The target was hemicentin-2 from the spider Trichonephila clavata, or possibly one domain of it. Its site was a patch of strands and neighbouring loops, and the binder was a helical minibinder of 63 residues.

Target sequence: MLGDSRDVVEGETLRLPCRFHSALGSSTTLYFWSRVNKEGKDNAAINAAALDPHYNIDFSPQEGKYDLLISKANYDKDNGKFECWLKEGGSGVDIYSVSYVVTVLNYNFNIFRLYAIS

Starting binder: MSKLEKVKKIVRPKVDNPKLKKRLEDLFDAAGGDSISIEQWIIVIRALVKAYKEEEKAKEENQ

Predicted complex (target, then binder):
Amino acid sequence: MLGDSRDVVEGETLRLPCRFHSALGSSTTLYFWSRVNKEGKDNAAINAAALDPHYNIDFSPQEGKYDLLISKANYDKDNGKFECWLKEGGSGVDIYSVSYVVTVLNYNFNIFRLYAIS
Amino acid sequence: MSKLEKVKKIVRPKVDNPKLKKRLEDLFDAAGGDSISIEQWIIVIRALVKAYKEEEKAKEENQ
């Protein structure tokens, strides 16, 4: 497992913390959340901009915080790996990262678990 | 033409502030790739410009 595991029931909200030493955060630092799901790899957020309507960013670089909030967790989109990246502006050199493996539990999965005992 | 090159073509002529221009160019260089749609780029760029303006306003208040 390449990152911390997080489970969420489909339709619920999950926070993925990205916490770093405040000395790493500056007005020129670039902040990214990437995601890898069954459709491939793309960005979930860049700086304060969430790139999906049900995502939000809790961004306070002075507090060393760049958290991704996943509302209305979606089995197809949000099931997978999420990675936070800080990059030096100009050079693009990677400064910091943290990753999570997210498992979204959908209605059919939950019903199957309830019936699996027999 | 890549989606990023289309975005650059639209945005570069509209920005004349040197500090904001540099922040946009740094973002373009670091983000890269065609995985970001043009609509997503507009969201990102608007957020960057808003953050820049808020920083400039804060500097003026703290003169």
């Amino acid at each position: 497992m390449l990152g911390d595991s997080r489970d969420v029931v489909e339709g619920e909200t999950l926070r993925l913390p990205c916490r770093f030493h405040s000395a790493l955060g500056s007005s020129t630092t670039l902040y990214f959340w990437s995601r890898v799901n069954k459709e491939g790899k793309d960005n979930a957020a860049i700086n304060a901009a969430a790139l999906d309507p049900h995502y939000n960013i809790d961004f306070s670089p002075q507090e060393g915080k760049y958290d991704l909030l996943i509302s209305k967790a979606n089995y197809d989109k949000d099931n997978g790996k999420f990675e936070c990246w800080l990059k030096e502006g100009g050079s693009g050199v990677d400064i910091y990262s943290v990753s999570y493996v997210v498992t979204v539990l959908n209605y059919n999965f939950n019903i199957f678990r309830l019936y699996a005992i027999s | 033409m890549s989606k990023l090159e289309k975005v650059k073509k639209i945005v570069r002529p509209k920005v004349d502030n040197p500090k904001l221009k540099k922040r946009l160019e740094d973002l373009f260089d670091a983000a890269g790739g065609d995985s970001i749609s043009i609509e997503q780029w507009i969201i990102v760029i608007r957020a960057l410009v808003k953050a820049y303006k808020e920083e400039e306003k804060a500097k003026e208040e703290n003169q």

All structures and outcomes were computed, with each effect inferred by comparing predicted complexes, and nothing was measured. Every mutation was made in the binder, starting from the running best.

Initially, the binder's second helix set Asp26 against target Gly90, Leu27 against target Leu30, and Ala30 and Ala31 against target Phe32, while Arg23 hydrogen-bonded to target Ser27. Binder Ser35, in a loop, touched target Asp42. On the third helix, Gln40 and Val44 met target Leu51, and Val44 also reached target Ile46.

Per the model, changing alanine 31 to leucine and isoleucine 43 to leucine probably lowered affinity. Binder Ala31 had rested on target Phe32, while Ile43 had grazed target Ala49 and Ala50. The variant could not be placed confidently. Leucine may have been too bulky at 31, but the two mutations were not separated.

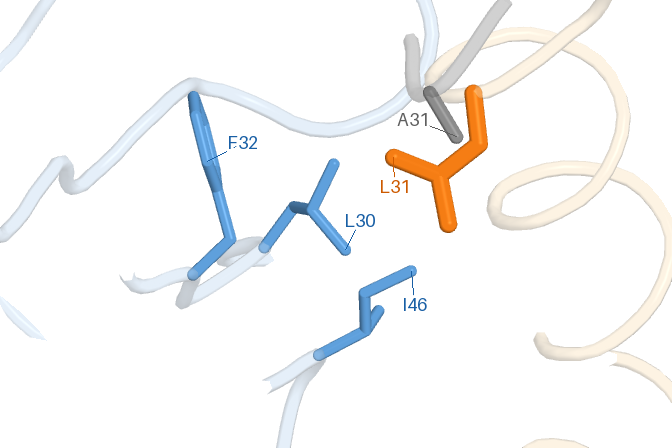
Alanine 31 to leucine near target Leu30, Phe32 and Ile46, with the old side chain gray, the new one orange and target residues blue. Throughout, dashed lines are the polar contacts of just the one model drawn; the discussion ignores those that don't recur across predictions.

Arginine 23 to phenylalanine, leucine 24 to valine and alanine 30 to tyrosine gave a probable large improvement in predicted binding, and became the running best. Binder Phe23 traded the hydrogen bond to target Ser27 for packing on target Thr28, Leu30 and Asn47. Binder Tyr30 left target Phe32 to lie against target Leu30, Gly90, Ser91 and Gly92, hydrogen-bonding to the Gly90 backbone. Glycines leave backbone exposed, which can suit a flat ring with a polar tip. Position 24 made no steady contact either way.

Elsewhere, binder Asp26 gained target Leu30, Leu27 gained target Ile46, and the Ala31 backbone bonded to target Asn43, while binder Ser35 and Gln40 lost contacts. The two rings plausibly drove the gain, though neither was added alone.

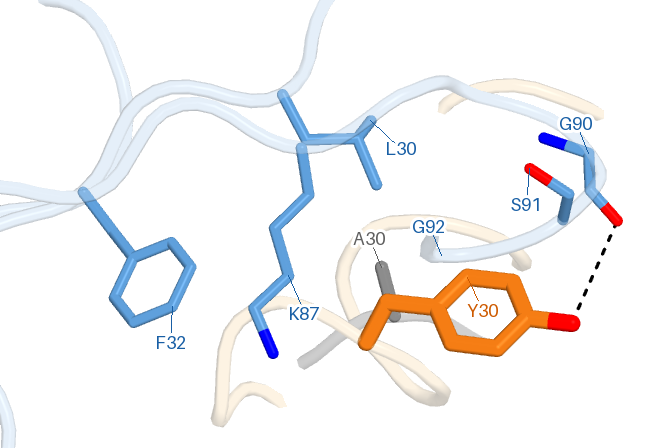
Alanine 30 to tyrosine, with target Leu30, Phe32, Lys87 and Gly90 to Gly92.

With valine 11 changed to histidine and isoleucine 43 to lysine, modelled binding was likely to be much poorer. Binder Val11 had no steady target contact, and Ile43 had only brushed target Ala49, Ala50 and Leu51. No reliable complex emerged. Both mutations put polar groups in place of hydrophobic ones, which could disturb the fold or the interface.

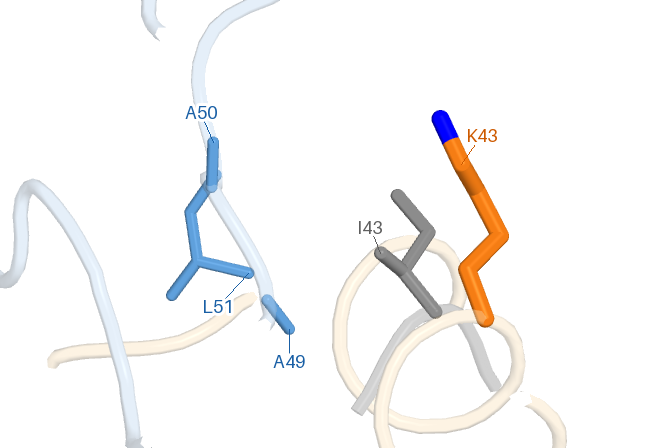
Isoleucine 43 to lysine, laid onto the earlier design's pose, beside target Ala49, Ala50 and Leu51.

Predicted binding with phenylalanine 23 to tyrosine and alanine 31 to arginine worsened sharply. The variant had no dependable pose. Tyrosine added a hydroxyl to the ring that had lain on target Thr28, Leu30 and Asn47, and arginine put a long, charged chain where a methyl had met target Phe32. Either could have been responsible.

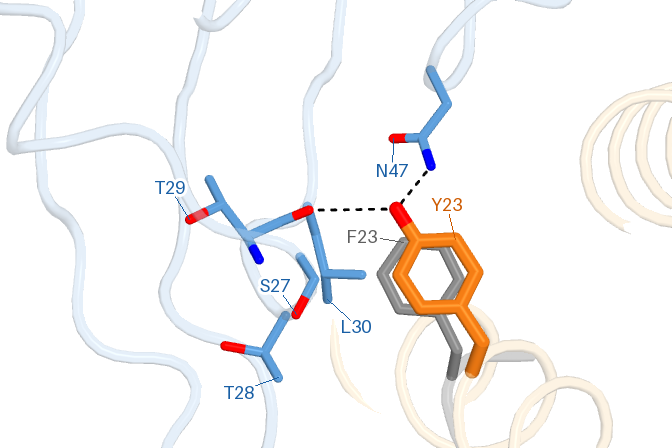
Phenylalanine 23 to tyrosine, with target Ser27 to Leu30 and Asn47.

According to the model, alanine 31 to methionine with alanine 47 to tyrosine probably cut affinity greatly. The binder's alanines had sat against target Phe32 and Ala49 respectively, and enlarging both left the binder's placement uncertain. Small side chains let a helix approach closely, so crowding was a reasonable suspicion.

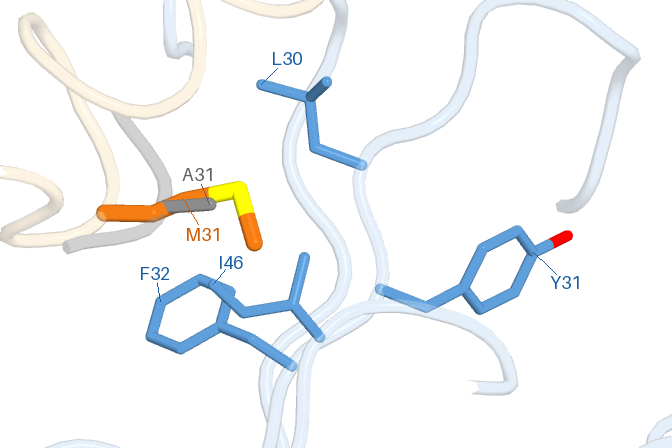
Alanine 31 to methionine, with target Leu30, Tyr31, Phe32 and Ile46.

Isoleucine 36 to valine, in the binder's loop, was a probable impairment in the prediction. Isoleucine had reached target Asn43 and Leu51, whereas valine, one carbon shorter, met target Ile46 instead. Binder Leu27 and Tyr30 picked up target Phe32, and Tyr30 bonded to the target Ser91 backbone, but binder Asp26 lost target Gly89. The new contacts apparently did not make up for the lost reach.

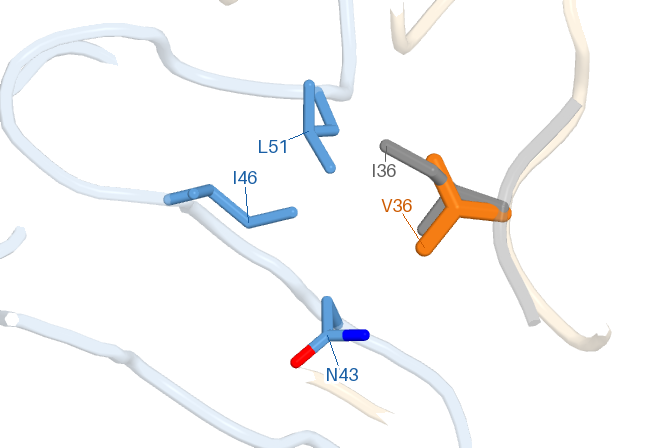
Isoleucine 36 to valine, with target Asn43, Ile46 and Leu51.

When isoleucine 43 to lysine was made alone, binding was expected to be far poorer. The lysine hydrogen-bonded to the backbone of target Ala50, replacing light contact with target Ala49, Ala50 and Leu51. One bond probably could not repay the cost of bringing a charge against this nonpolar stretch. A residue that scarcely touched the target could still matter.

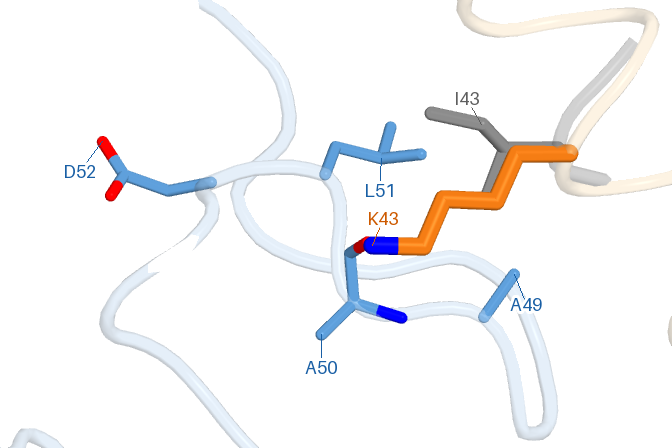
Isoleucine 43 to lysine, with target Ala49, Ala50, Leu51 and Asp52.

Computed binding with proline 13 to serine improved, and this variant became the running best. Neither residue, in the binder's first helix, made steady target contact, although binder Phe23 gained target Thr29. Proline interrupts a helix's backbone hydrogen bonding, so its removal may have helped indirectly.

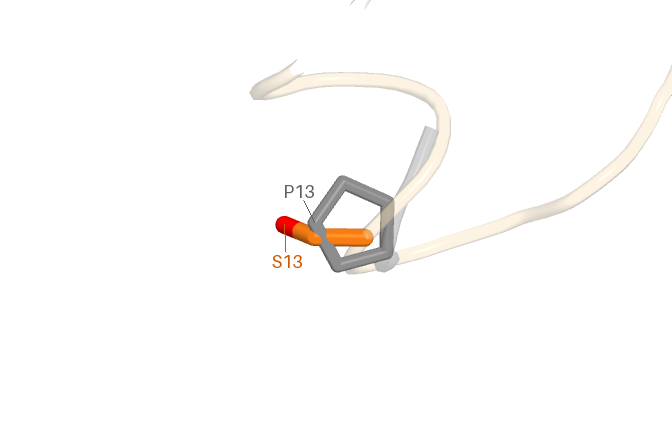
Proline 13 to serine, with no target residue close enough to draw.

Per the model, alanine 51 to glutamate, lysine 53 to glutamate and glutamate 54 to alanine probably left affinity about the same. These third-helix positions had no steady target contact before or after, which may explain why the altered charges mattered little. The mutations were not kept.

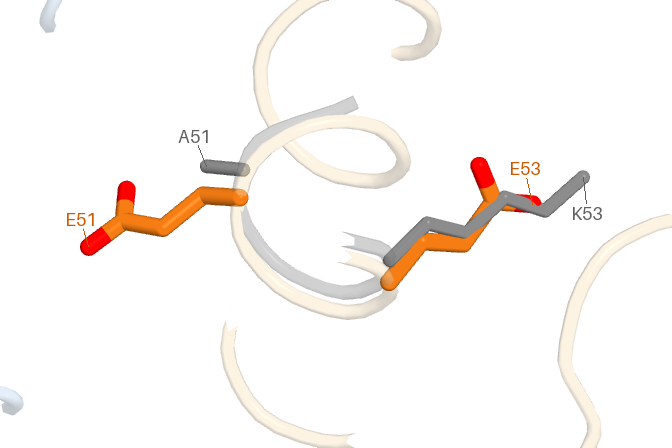
Alanine 51 to glutamate and lysine 53 to glutamate, with no target residue near enough to show.

Leucine 27 to glutamate, tyrosine 30 to leucine and leucine 48 to alanine amounted to a probable severe impairment, with no trustworthy pose predicted. Binder Leu27 had packed on target Leu30 and Ile46, an unwelcoming place for a carboxylate. Leucine at 30 lacked the ring and hydroxyl that had suited the target's glycine-rich loop, while binder Leu48 had only skimmed target Asn47. The blame could not be divided.

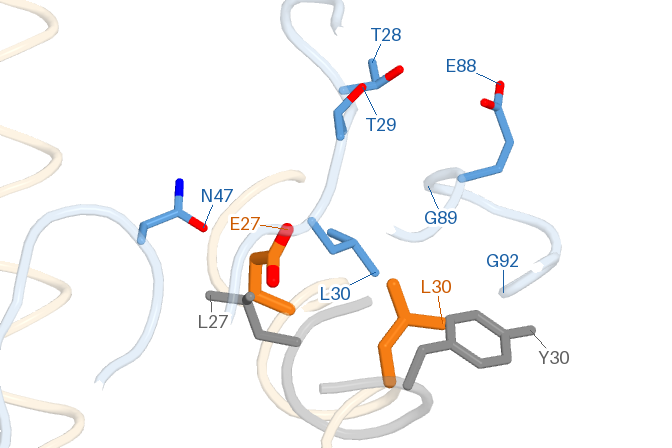
Tyrosine 30 to leucine and leucine 27 to glutamate, laid onto the earlier design's pose, near target Leu30, Asn47, Gly89 and Gly92.

With lysine 14 to methionine, lysine 21 to alanine and tyrosine 30 to alanine, predicted binding was likely to be much weaker. Binder positions 14 and 21 stayed off the interface. Ala30 fell back on target Phe32, giving up the tyrosine's packing and hydrogen bond, which made it the leading suspect. Binder Asp26 also lost target Gly89, and Ile36 lost target Leu51.

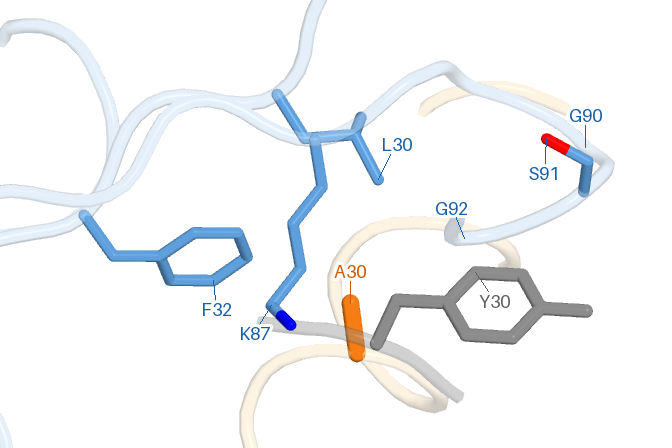
Tyrosine 30 to alanine, with target Leu30, Phe32, Lys87 and Gly90 to Gly92.

Modelled binding with aspartate 26 to glutamine, alanine 31 to asparagine and glutamine 40 to lysine worsened greatly. The binder found no convincing position. Its Asp26 had touched target Leu30 and Gly89 and bonded to the Gly90 backbone, Ala31 had met target Phe32 and Asn43, and Gln40 had grazed target Leu51. This was another poor result with a larger residue at 31, again entangled with other mutations.

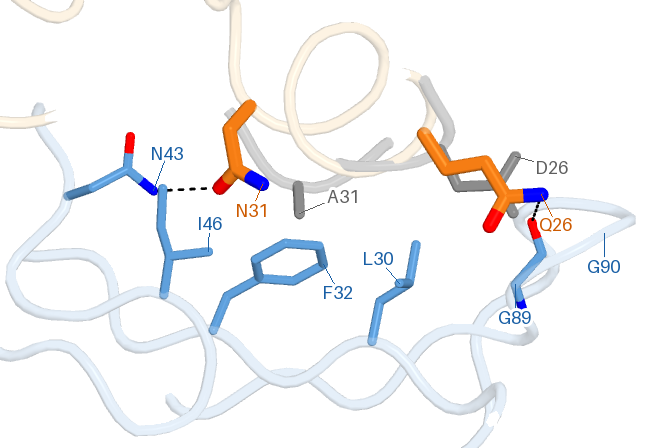
Aspartate 26 to glutamine and alanine 31 to asparagine, with target Leu30, Phe32, Asn43, Ile46, Gly89 and Gly90.

The model indicated that asparagine 17 to aspartate, tyrosine 30 to alanine and glutamate 54 to alanine probably lowered affinity. Of these, only position 30 touched the target, again exchanging target Leu30 and the glycine-rich loop for Phe32. Binder Leu27 gained target Phe32, but Phe23 lost target Thr29 and Ile36 lost target Leu51. The contacts did not explain why this drop was milder than with the previous Ala30 variant.

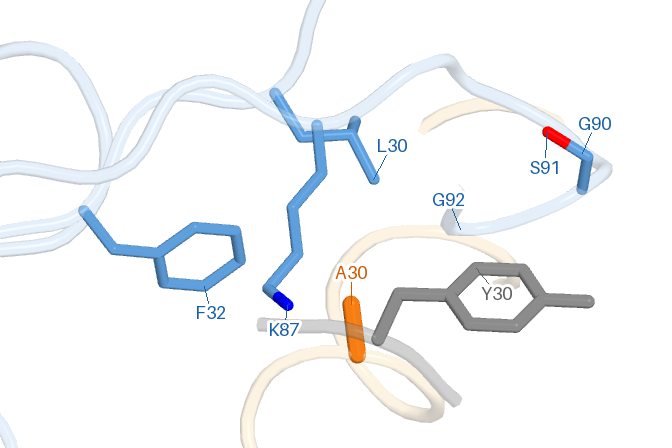
Tyrosine 30 to alanine beside target Leu30, Phe32 and the Gly90 to Gly92 loop.

Isoleucine 43 to lysine, now on the binder carrying Ser13, was a probable large setback for predicted binding. Here the isoleucine had packed on target Leu51, and the lysine variant could not be positioned reliably. That again suggested a need for nonpolar character at 43.

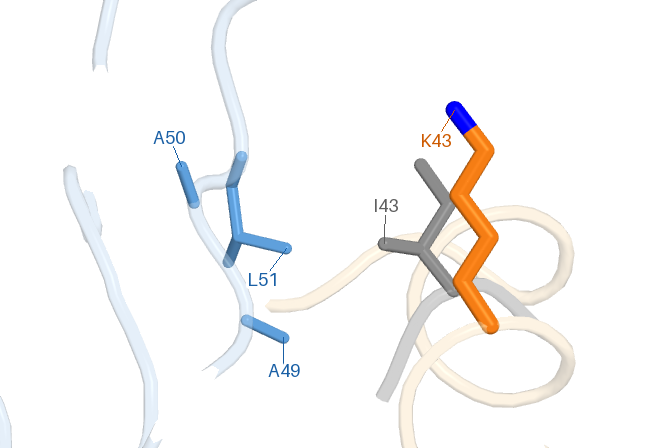
Isoleucine 43 to lysine, overlaid on the earlier design's pose, near target Ala49, Ala50 and Leu51.

When isoleucine 42 to leucine accompanied isoleucine 43 to lysine, binding was expected to be much poorer. Binder position 42 made no steady contact, and Lys43 swapped packing on target Leu51 for a bond to the target Ala50 backbone. Binder Tyr30 and Gln40 gained bonds to the backbones of target Ser91 and Leu51 respectively, while Ile36 lost target Leu51. Extra hydrogen bonds seemed a poor substitute for hydrophobic packing.

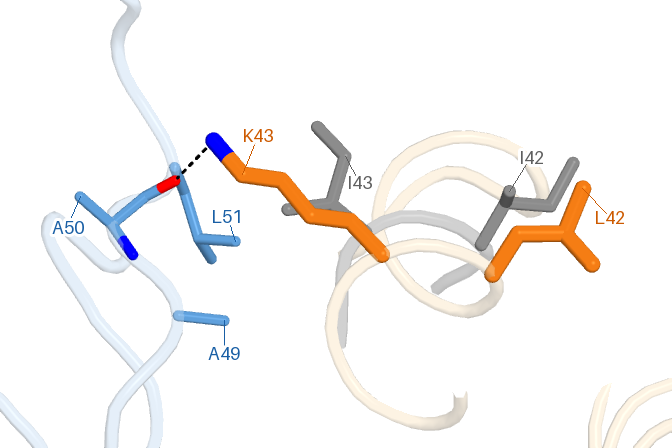
Isoleucine 43 to lysine and isoleucine 42 to leucine, with target Ala49, Ala50 and Leu51.

Predicted binding with isoleucine 36 to valine worsened sharply against this newer running best. As before, valine exchanged target Asn43 and Leu51 for Ile46, with the same shifts at binder Asp26, Leu27 and Tyr30. The repeat supported the inference that isoleucine's extra carbon mattered.

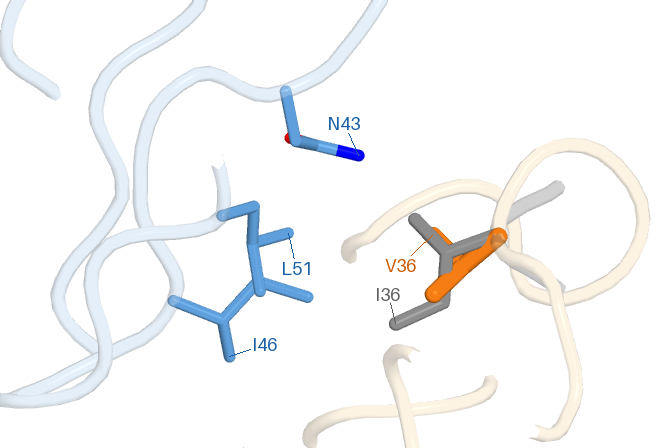
Isoleucine 36 to valine among target Asn43, Ile46 and Leu51.

Per the model, isoleucine 10 to methionine and isoleucine 45 to valine probably boosted affinity, and both were carried forward in a new running best. Neither binder position made steady target contact, but Leu48 now packed on target Asn47. The first and third helices may have settled differently, though the contacts could not establish this.

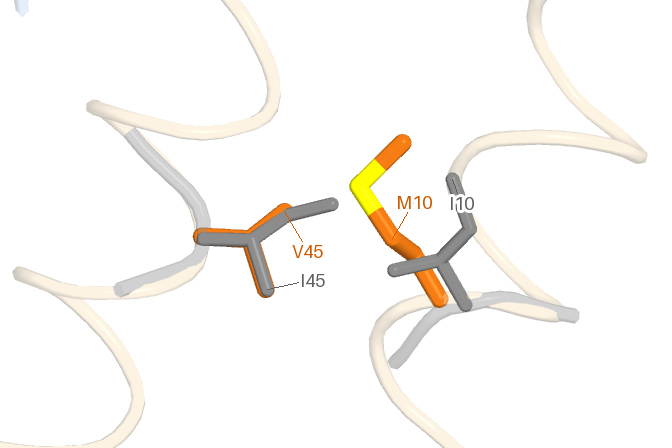
Isoleucine 10 to methionine and isoleucine 45 to valine, with no target residue within drawing range.

Leucine 4 to lysine, valine 15 to asparagine and alanine 51 to glutamate were a probable major impairment in the model. Binder positions 4 and 15 remained away from the target, while Glu51 newly brushed target Asn47, Ala48 and Phe59. Glu51 had been tolerated in an earlier combination, so losing two hydrophobic residues that might support the fold was a plausible but unproven cause.

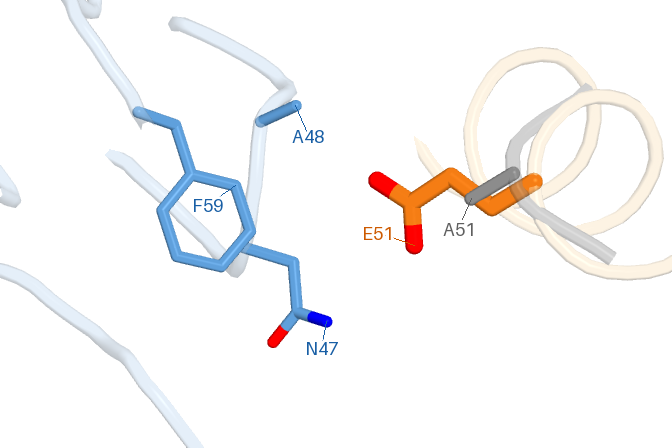
Alanine 51 to glutamate, with target Asn47, Ala48 and Phe59.

With tyrosine 30 to alanine, isoleucine 42 to glutamate and leucine 48 to alanine, computed binding was likely to be far poorer. Binder Ala30 again touched only target Phe32, Ala48 no longer reached target Asn47, and position 42 remained out of contact. Binder Leu27 gained target Phe32, but Phe23 lost target Thr29, and Ala31 and Ile36 both lost target Asn43. The damage may well have been shared.

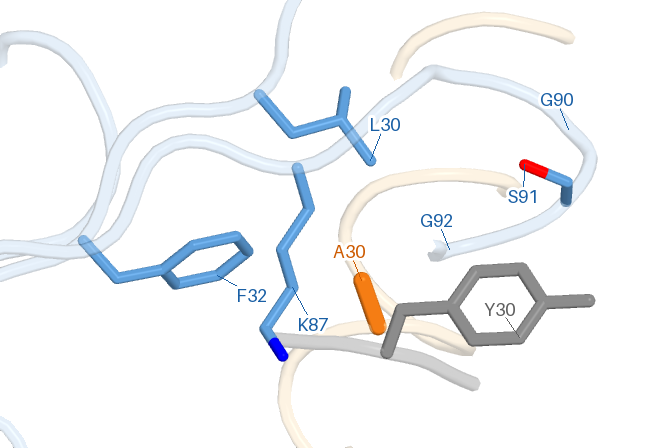
Tyrosine 30 to alanine near target Leu30, Phe32, Lys87 and Gly90 to Gly92.

The best design overall carried Met10, Ser13, Phe23, Val24, Tyr30 and Val45. It had a confidently modelled interface and was predicted to bind far better than the start.

Final binder: MSKLEKVKKMVRSKVDNPKLKKFVEDLFDYAGGDSISIEQWIIVVRALVKAYKEEEKAKEENQ

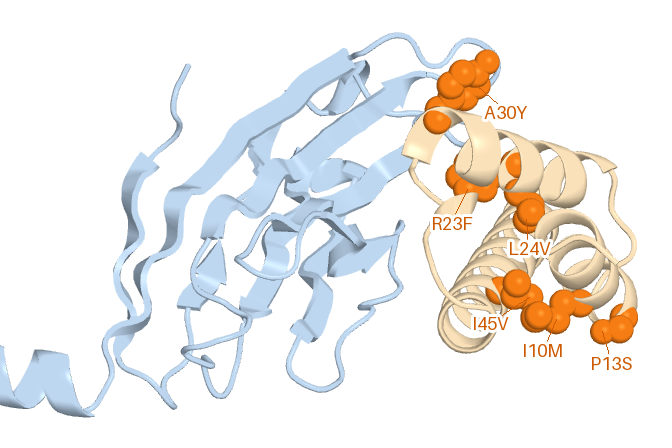
The whole final complex, with the target pale blue, the binder pale orange and side chains that differ from the start as orange spheres.

The predictions favored a binder that surrounded target Leu30. Its second helix supplied an aromatic Phe23 against target Thr28 to Leu30 and Asn47, a nonpolar Leu27 against target Leu30 and Ile46, and Asp26 and Tyr30 bonding to the target Gly90 backbone, with the tyrosine covering the glycine-rich loop. A small Ala31 fitted against target Phe32. Binder Ile36 reached target Asn43 and Leu51, while nonpolar Val44, Ala47 and Leu48 covered target Ile46, Ala49 and Asn47.

The clearest things to avoid, each tested alone, were lysine at binder position 43 and valine at 36. Removing Tyr30 or enlarging Ala31 was consistently disfavored too, though always alongside other mutations. Away from the interface, the predictions favored serine over proline in the first helix and cautioned against making hydrophobic positions polar.